# Tuning an antibody Fv against an EthD domain-containing protein

The starting design is an antibody Fv that sits across a mostly helical face of an EthD domain-containing protein from Botryosphaeriaceae, with its heavy chain making most of the contacts.

Target sequence: MAITSTILYPNTPGKKFDLEYYLNTHMSLTEKVWGPLGLTSWRVVEFKAGADGGPPPYRLKTETVWESREKLDAAVANEQTSTIFGDVANFTDEAWIGMLGEEVGRSQKS

Starting Fv: VH: EVQLVQSGAEVKKPGSSVKVSCKASGGTFNAAFISWVRQAPGQGLEWMGAILAFLDTINYAQKFQGRVTITADESTSTAYMELSSLRSEDTAVYYCARAYGLTSPFDYWGQGTLVTVSS VL: NFMLTQPHSVSESPGKTVTISCTRSSGSIDSHHVQWYQQRPGSAPTTVIYENDKRASGVPDRFSGSIDSSSNSASLTISGLKTEDEADYYCQSGDDEEPVVIFGGGTKLTVL

In silico complex, binder last:
């Protein structure tokens, strides 16, 4: 049963987020470590505006899709996962929000 | 800098439970494991279990399975360890400690919480 | 699960060198990184060596870690002993497949 994890990075005025590092280094590291451990896909969305046209409350989301909850739990416990979590300081100094879910619907269009 | 501040010392009777808190500040609570490690007087370090809060991933040492409950509250950046059915052998200092991976080095430790179990 | 066996105590004079061993009972010492912690009386442990042989920030060069695959052990070596090195020392390792953290029994270092 596939599991989706979503991470939201805040958009706090004056705080920096190194998007180029995130995409080119952090996500490459993530793919290298978690790809063999049941990570099936990921995507990153940069938010450009809030619904009111002002700054969005979050700057970025990252979705990861996993083969199963069991695979996700094992990957998170793997010794090399510490390299992923320890890398966060290299692109942000802010707390982020994480959520775990299951897909419950999708469009049949692609 | 990261700090882990634990709740104060407790004196308990056999058969009761204790719940120790560990409040983290100065870092990302979600992406780190909080482990609980105890040390009986004159004894070594003993790992009890760990939690990764944002995935609610919990690992218990086999010895404590069934007596320990580890939880976390992301909104307050606080982890909790509850040990039930206390015995005199549970008298120990209980530490929380942080690591980026379950078996990775513990880079920050709480100050310790003395739990004394006496009749 | 496996055990990590350390000598109960070691002692040596200031300026000399000691080595504290940490022997793994089953599985390979190479299968997981080994950490070393120093603990002074009344204080929480602090990391001195991580990932087998890397010194934690602020730890003097006279602390070093090593792995010996043939004896299935790790070692903490402290050269140029100082009286402030007197402490308990613990090794630590783990297992990803059966997620667990294992500490050695601890070694009391006395500097006389």
């Amino acid at each position: 049963m596939a599991i989706t994890s979503t991470i939201l990075y805040p958009n706090t005025p004056g705080k920096k987020f190194d998007l180029e590092y995130y995409l080119n280094t952090h996500m490459s590291l993530t793919e290298k470590v978690w790809g063999p451990l049941g990570l099936t896909s990921w995507r990153v969305v940069e938010f450009k505006a809030g619904a009111d046209g002002g700054p969005p409350p979050y700057r970025l989301k990252t979705e990861t899709v996993w083969e199963s909850r069991e695979k996700l739990d094992a990957a998170v416990a793997n010794e090399q996962t510490s390299t992923i979590f320890g890398d966060v300081a290299n692109f942000t100094d802010e707390a982020w929000i994480g959520m775990l879910g299951e897909e419950v619907g999708r469009s049949q269009k692609s | 800098e990261v700090q882990l501040v634990q709740s104060g010392a407790e004196v308990k009777k056999p058969g009761s439970s204790v719940k120790v808190s560990c409040k983290a500040s100065g870092g990302t609570f979600n992406a780190a494991f909080i482990s609980w490690v105890r040390q009986a007087p004159g004894q070594g370090l003993e790992w009890m279990g760990a939690i990764l809060a944002f995935l609610d991933t919990i690992n218990y040492a086999q010895k404590f399975q069934g007596r320990v409950t580890i939880t976390a509250d992301e909104s307050t950046s606080t982890a909790y360890m509850e040990l039930s059915s206390l015995r005199s052998e549970d008298t120990a200092v209980y530490y929380c400690a942080r690591a980026y991976g379950l078996t990775s080095p513990f880079d920050y430790w709480g100050q310790g919480t003395l739990v004394t179990v006496s009749s | 699960n496996f055990m990590l066996t350390q000598p109960h105590s070691v002692s040596e004079s200031p300026g000399k060198t000691v080595t504290i061993s940490c022997t793994r009972s089953s599985g390979s010492i190479d299968s997981h990184h080994v950490q070393w912690y120093q603990q002074r009386p009344g204080s929480a442990p602090t990391t001195v060596i991580y990932e087998n042989d890397k010194r934690a920030s602020g730890v003097p060069d006279r602390f070093s870690g090593s792995i010996d695959s043939s004896s299935n052990s790790a070692s903490l070596t402290i050269s140029g002993l100082k009286t402030e090195d007197e402490a308990d020392y613990y090794c630590q390792s783990g297992d990803d497949e059966e997620p667990v953290v294992i500490f050695g029994g601890g070694t009391k270092l006395t500097v006389l």

Numbering runs sequentially along each chain, without an antibody scheme. Binder residues are marked heavy or light, and all others belong to the target. The structures are computed, and every outcome reflects a prediction about the interface rather than a measured affinity.

CDR-H1 lies against Trp96, while CDR-H2 covers a hydrophobic patch that includes Leu72, Val76 and Phe85. In CDR-H3, heavy Tyr100 rests on Ser82, Phe85 and Gly86. The light chain meets a more polar stretch around Asn78 and Glu79. Each trial is compared with the baseline, meaning the best design so far.

## Trial 1: Heavy T28N

Heavy T28N is predicted to make the Fv bind better. Heavy Thr28 only grazes Trp96, whereas asparagine packs against Ala95 and Trp96 and hydrogen-bonds to the Glu94 backbone. Its amide probably reaches this target loop more easily than the short threonine does. Heavy Ala31 loses contact with Phe85, and heavy Leu55 with Val76, but the mutation joins the baseline.

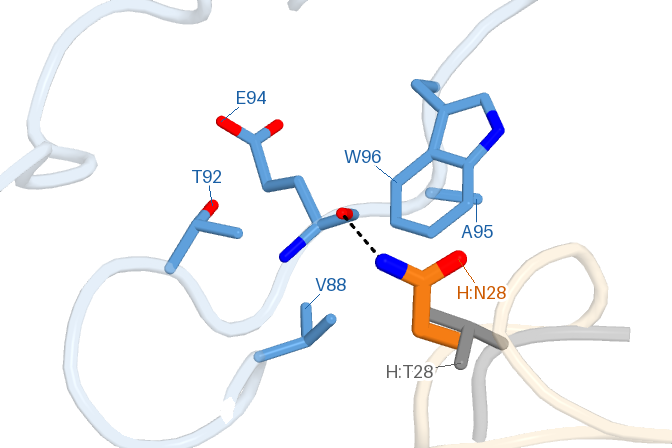
Heavy T28N, with the old side chain in gray, the new one in orange, and target residues including Glu94, Ala95 and Trp96 in blue. Throughout, dashed lines are the polar contacts of just the one model drawn; the text follows the consensus of the predictions, so the two can differ.

## Trial 2: Heavy L55I

Scoring places heavy L55I above the baseline in predicted binding. Both residues touch Leu72 and make a backbone hydrogen bond to Arg69, but isoleucine trades a contact with Leu100 for one with Val76. Branching closer to the backbone may fit this helix better while keeping the site hydrophobic. The mutation is kept.

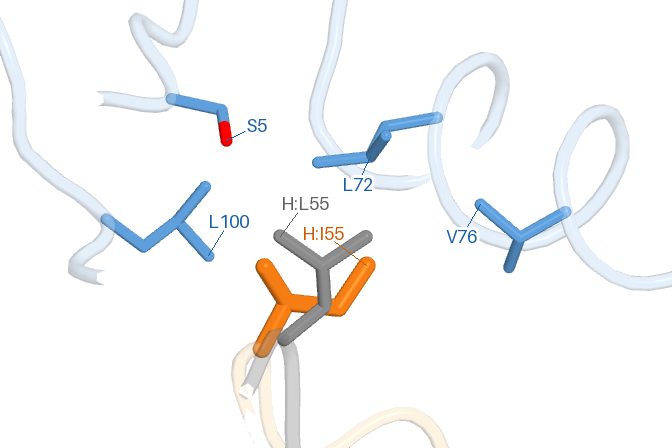
Heavy L55I beside target Leu72, Val76 and Leu100.

## Trial 3: Heavy S104A

Heavy S104A, within CDR-H3, disfavors binding in the model. Removing the hydroxyl removes a hydrogen bond to Ser82, which alanine hardly reaches. Light His32 and light His33 also lose hydrogen bonds to Glu79, so the cost may be spread across neighboring polar contacts. Serine stays.

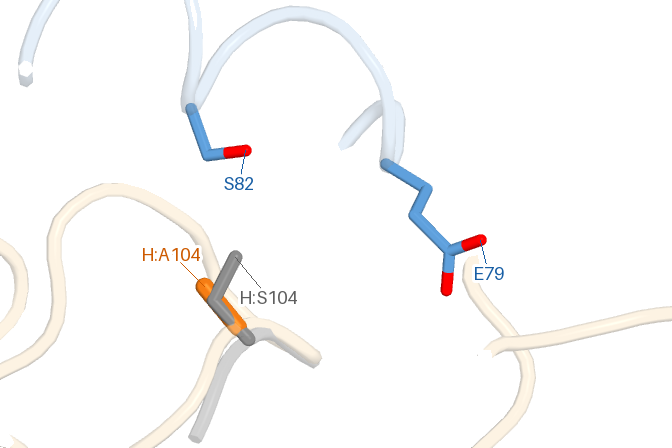
Heavy S104A near target Glu79 and Ser82.

## Trial 4: Heavy T57S

One would expect the heavy T57S variant to bind more tightly than the baseline. Serine keeps the hydrogen bond to Asp73 and gives up threonine's packing against Asp73 and Val76. The hydroxyl therefore seems to be the useful part, though the contacts do not explain why losing the methyl helps. Serine is carried forward.

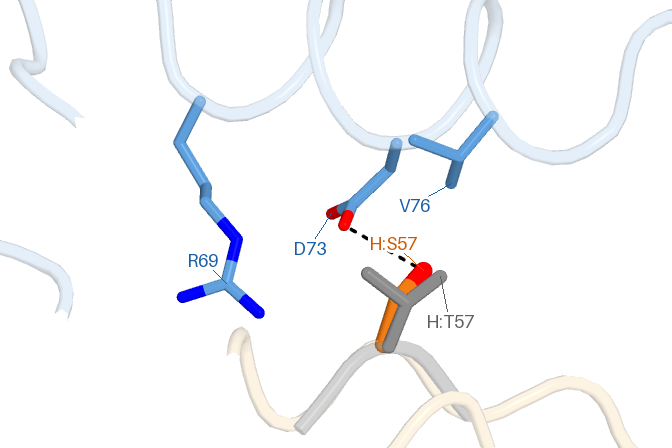
Heavy T57S with target Arg69, Asp73 and Val76.

## Trial 5: Heavy A32V and light H32N

Together, heavy A32V and light H32N improve predicted binding. Heavy position 32 has no consistent target contact before or after. Light Asn32 lies against Glu79 as the histidine does and adds a hydrogen bond to it, while light Asp96 gains packing there too. An amide donor suits a carboxylate, but neither mutation is tested alone, so the credit stays with the pair. Both are kept.

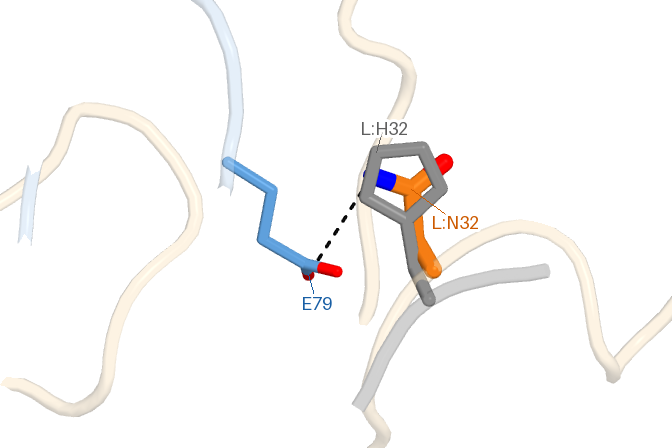
Light H32N beside target Glu79.

## Trial 6: Heavy N28H and heavy N30K

Heavy N28H with heavy N30K ranks far below the baseline in predicted binding. Heavy His28 touches Val88 instead of Ala95 and Trp96. Heavy Lys30 still leans on Trp96 but lacks asparagine's hydrogen bond to its backbone. A looser hold on this loop plausibly outweighs the contact heavy Ala31 regains with Phe85. Neither mutation is kept.

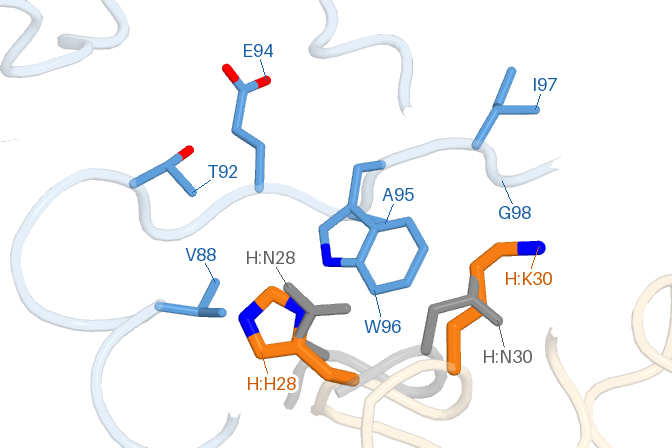
Heavy N28H and heavy N30K near target Val88, Ala95 and Trp96.

## Trial 7: Heavy N28W and light N32R

Combining heavy N28W and light N32R strongly disfavors modelled binding. The tryptophan makes no lasting target contact, giving up Ala95 and Trp96. The arginine stays against Glu79 but loses the hydrogen bond despite its complementary charge, and light Asp96 lets go of Asn78 and Glu79. Either replacement may be too bulky for its site. Both asparagines remain.

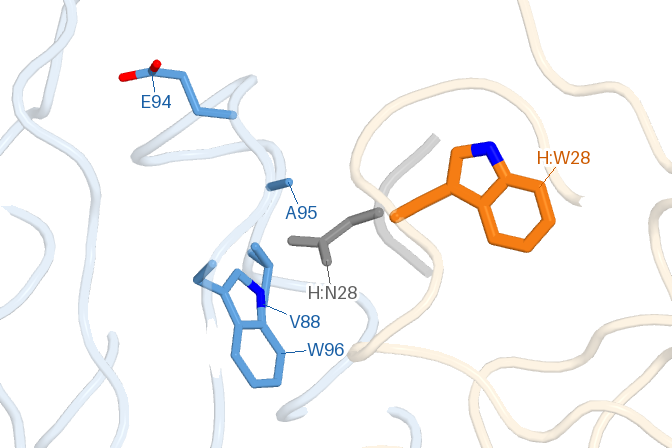
Heavy N28W with target Val88, Glu94, Ala95 and Trp96.

## Trial 8: Light A56P

One would expect the light A56P variant to bind about as tightly as the baseline. Neither residue engages the target from this CDR-L2 position, which likely explains the indifference. Light Asp96 loses its packing against Glu79 at no apparent cost. The baseline is unchanged.

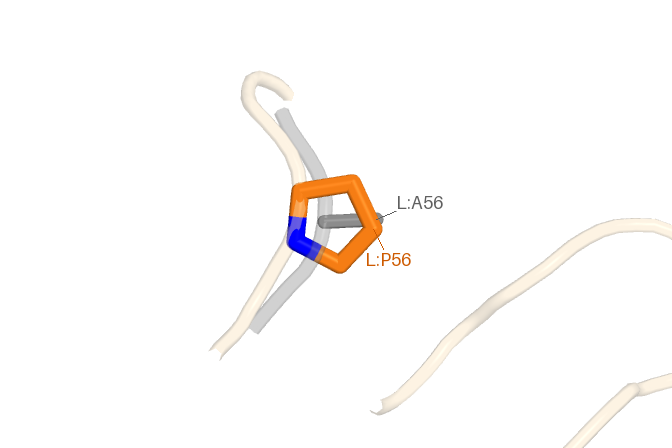
Light A56P, with no target residue close enough to draw.

## Trial 9: Light D96G

Light D96G leaves predicted binding about the same. The aspartate packs against Asn78 and Glu79 and hydrogen-bonds to the Glu79 backbone. Glycine does none of this, and light Pro99 also loses Ala77. Perhaps removing a negative charge near Glu79 offsets those losses, or perhaps the contacts contribute little. Aspartate is retained.

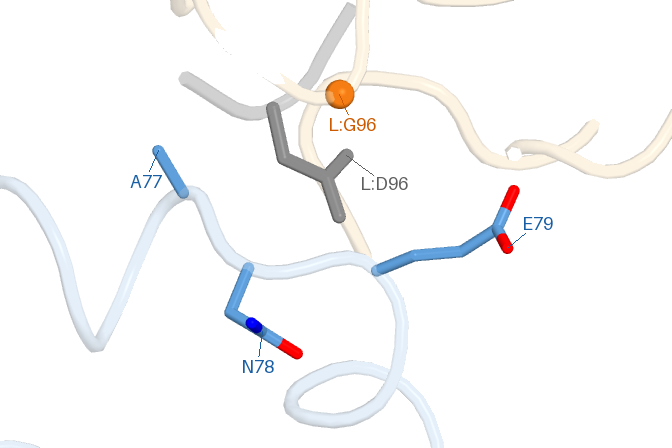
Light D96G near target Ala77, Asn78 and Glu79.

## Trial 10: Heavy I55Q

The prediction puts heavy I55Q below the baseline. Here heavy Ile55 touches Leu72, Val76 and Leu100 and bonds through its backbone to Arg69, while glutamine retains only Leu72. Heavy Ser57 also loses its hydrogen bond to Asp73, although heavy Asn28 gains one to the Glu94 backbone. A polar amide seems poorly matched to this hydrophobic patch, and isoleucine stays.

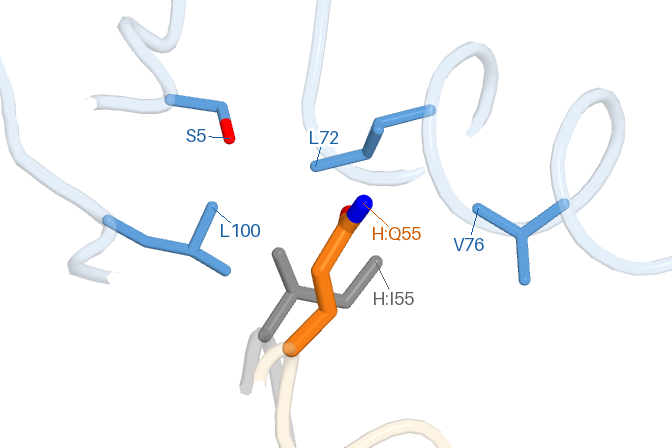
Heavy I55Q beside target Leu72, Val76 and Leu100.

## Trial 11: Heavy N30K

Heavy N30K, alone within CDR-H1, strongly disfavors predicted binding. Lysine keeps both the packing against Trp96 and the hydrogen bond to its backbone, and the only loss is between heavy Phe54 and Phe85. The contacts hardly explain so large a drop. Still, this mutation could account for much of the result in trial 6, and it is set aside.

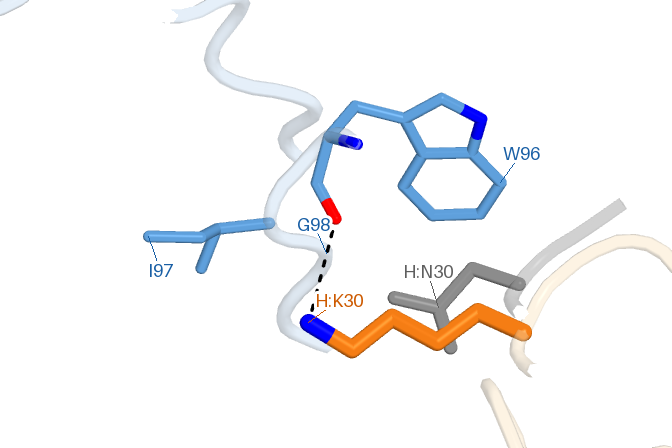
Heavy N30K with target Trp96, Ile97 and Gly98.

## Trial 12: Heavy A31V

The heavy A31V variant is expected to bind more tightly than the baseline. Alanine touches only Trp96, whereas valine reaches Phe85 and Val88 as well, probably filling hydrophobic space between the helix and the loop. Heavy Asn30 gains contact with Ala95, while heavy Asn28 loses Trp96 and heavy Phe54 loses Ile7 and Gly98. Valine enters the baseline.

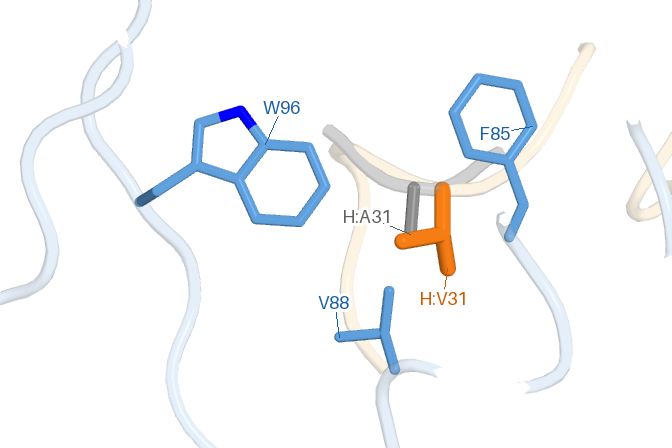
Heavy A31V among target Phe85, Val88 and Trp96.

## Trial 13: Heavy N30K

With heavy Val31 now next door, heavy N30K makes computed binding far worse. Lysine preserves the Trp96 interactions but loses Ala95. Heavy Asn28 also loses Ala95, and heavy Val31 loses Val88. The long, charged side chain may unsettle the surrounding packing even when its own hydrogen bond survives. Asparagine stays.

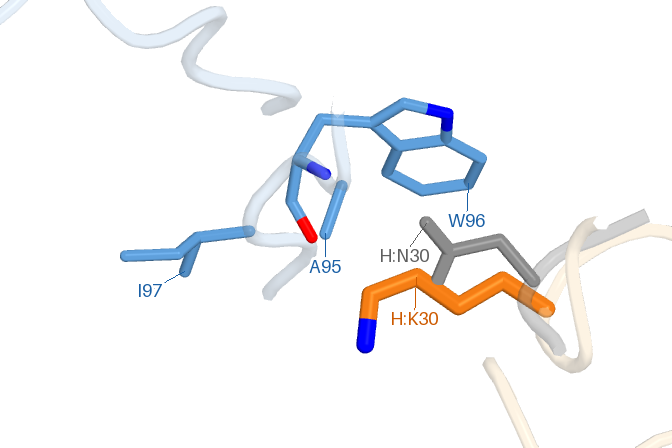
Heavy N30K near target Ala95, Trp96 and Ile97.

## Trial 14: Heavy I55Y and heavy D56H

Scoring places heavy I55Y with heavy D56H below the baseline in predicted binding. Tyrosine keeps isoleucine's contacts and adds a hydrogen bond to Ser5, and heavy position 56 keeps its backbone bond to Arg69. Heavy Phe54 regains Ile7 and Gly98 but loses Phe85. Crowding by the ring or loss of a negative charge near Arg69 could be responsible, but the contacts do not settle it. The pair is dropped.

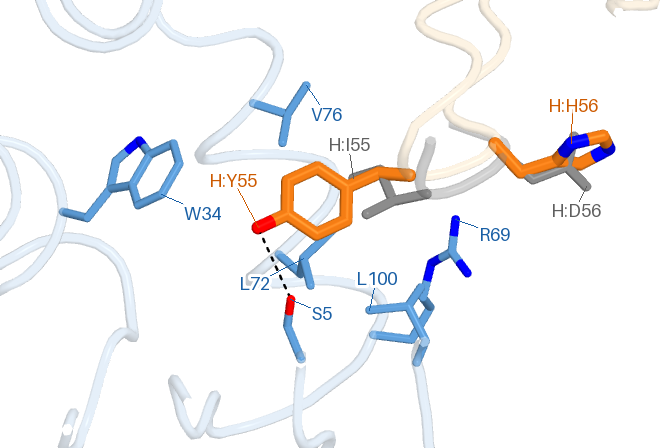
Heavy I55Y and heavy D56H with target Ser5, Arg69, Leu72, Val76 and Leu100.

## Trial 15: Heavy Y100P and heavy S104E

Within CDR-H3, heavy Y100P plus heavy S104E strongly disfavors modelled binding. Tyrosine covers Ser82, Phe85 and Gly86, while proline merely brushes the first two. Heavy Glu104 packs against Ser82, which the serine scarcely touches in this baseline, but brings a negative charge close to Glu79. Light Asp96 also ends up near that charge, and light His33 swaps its backbone hydrogen bond to Glu79 for a side-chain one. Lost aromatic packing and repulsion may both contribute. Neither mutation is kept.

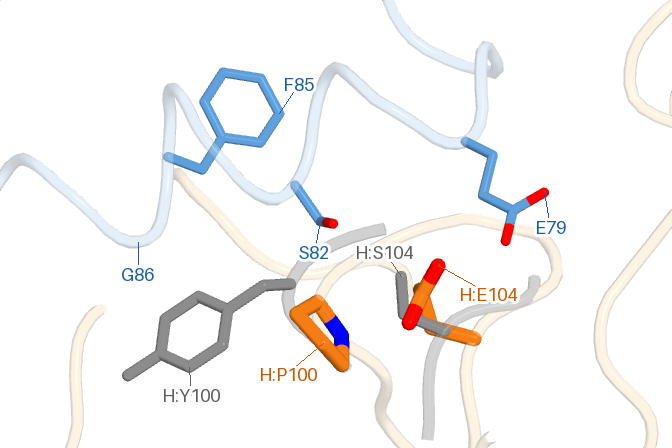
Heavy Y100P and heavy S104E near target Glu79, Ser82, Phe85 and Gly86.

## What this target wants from a binder

The best design is the one from trial 12, carrying heavy T28N, A31V, A32V, L55I and T57S plus light H32N. It ranks far above the start, and its interface is predicted with confidence.

Final Fv: VH: EVQLVQSGAEVKKPGSSVKVSCKASGGNFNVVFISWVRQAPGQGLEWMGAILAFIDSINYAQKFQGRVTITADESTSTAYMELSSLRSEDTAVYYCARAYGLTSPFDYWGQGTLVTVSS VL: NFMLTQPHSVSESPGKTVTISCTRSSGSIDSNHVQWYQQRPGSAPTTVIYENDKRASGVPDRFSGSIDSSSNSASLTISGLKTEDEADYYCQSGDDEEPVVIFGGGTKLTVL

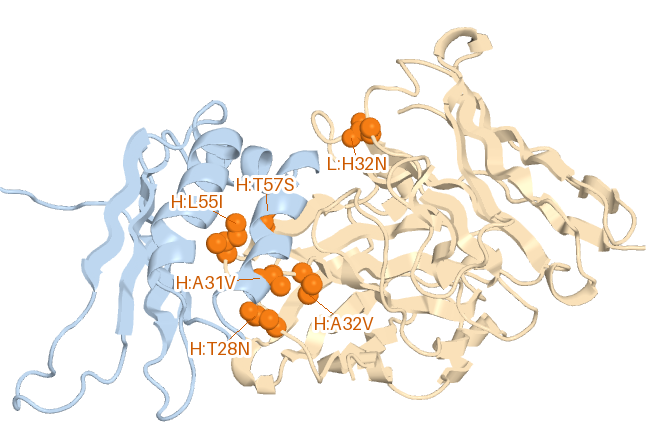
The final complex, with the target in pale blue, the binder in pale orange and the side chains that differ from the start as orange spheres.

The predictions favor compact, branched hydrophobic residues at heavy 31 and 55: valine against Phe85, Val88 and Trp96, and isoleucine against Leu72, Val76 and Leu100. Heavy Phe33, Leu52, Phe54, Tyr100 and Leu102 supply further packing, though none is tested alone.

Around that core, they favor small, neutral polar side chains. That means asparagines at heavy 28 and 30 along the Trp96 loop, serine at heavy 57 facing Asp73, and serine at heavy 104 near Ser82. Asparagine at light 32 appears to suit Glu79, although its gain is shared with heavy Val32. Light positions 56 and 96 tolerate the replacements tried.

The clearest thing to avoid is lysine at heavy 30, followed by glutamine at heavy 55 and alanine at heavy 104. On the weaker evidence of paired mutations, the predictions also discourage aromatic rings at heavy 28 or 55, arginine at light 32, proline at heavy 100 and added negative charge beside Glu79.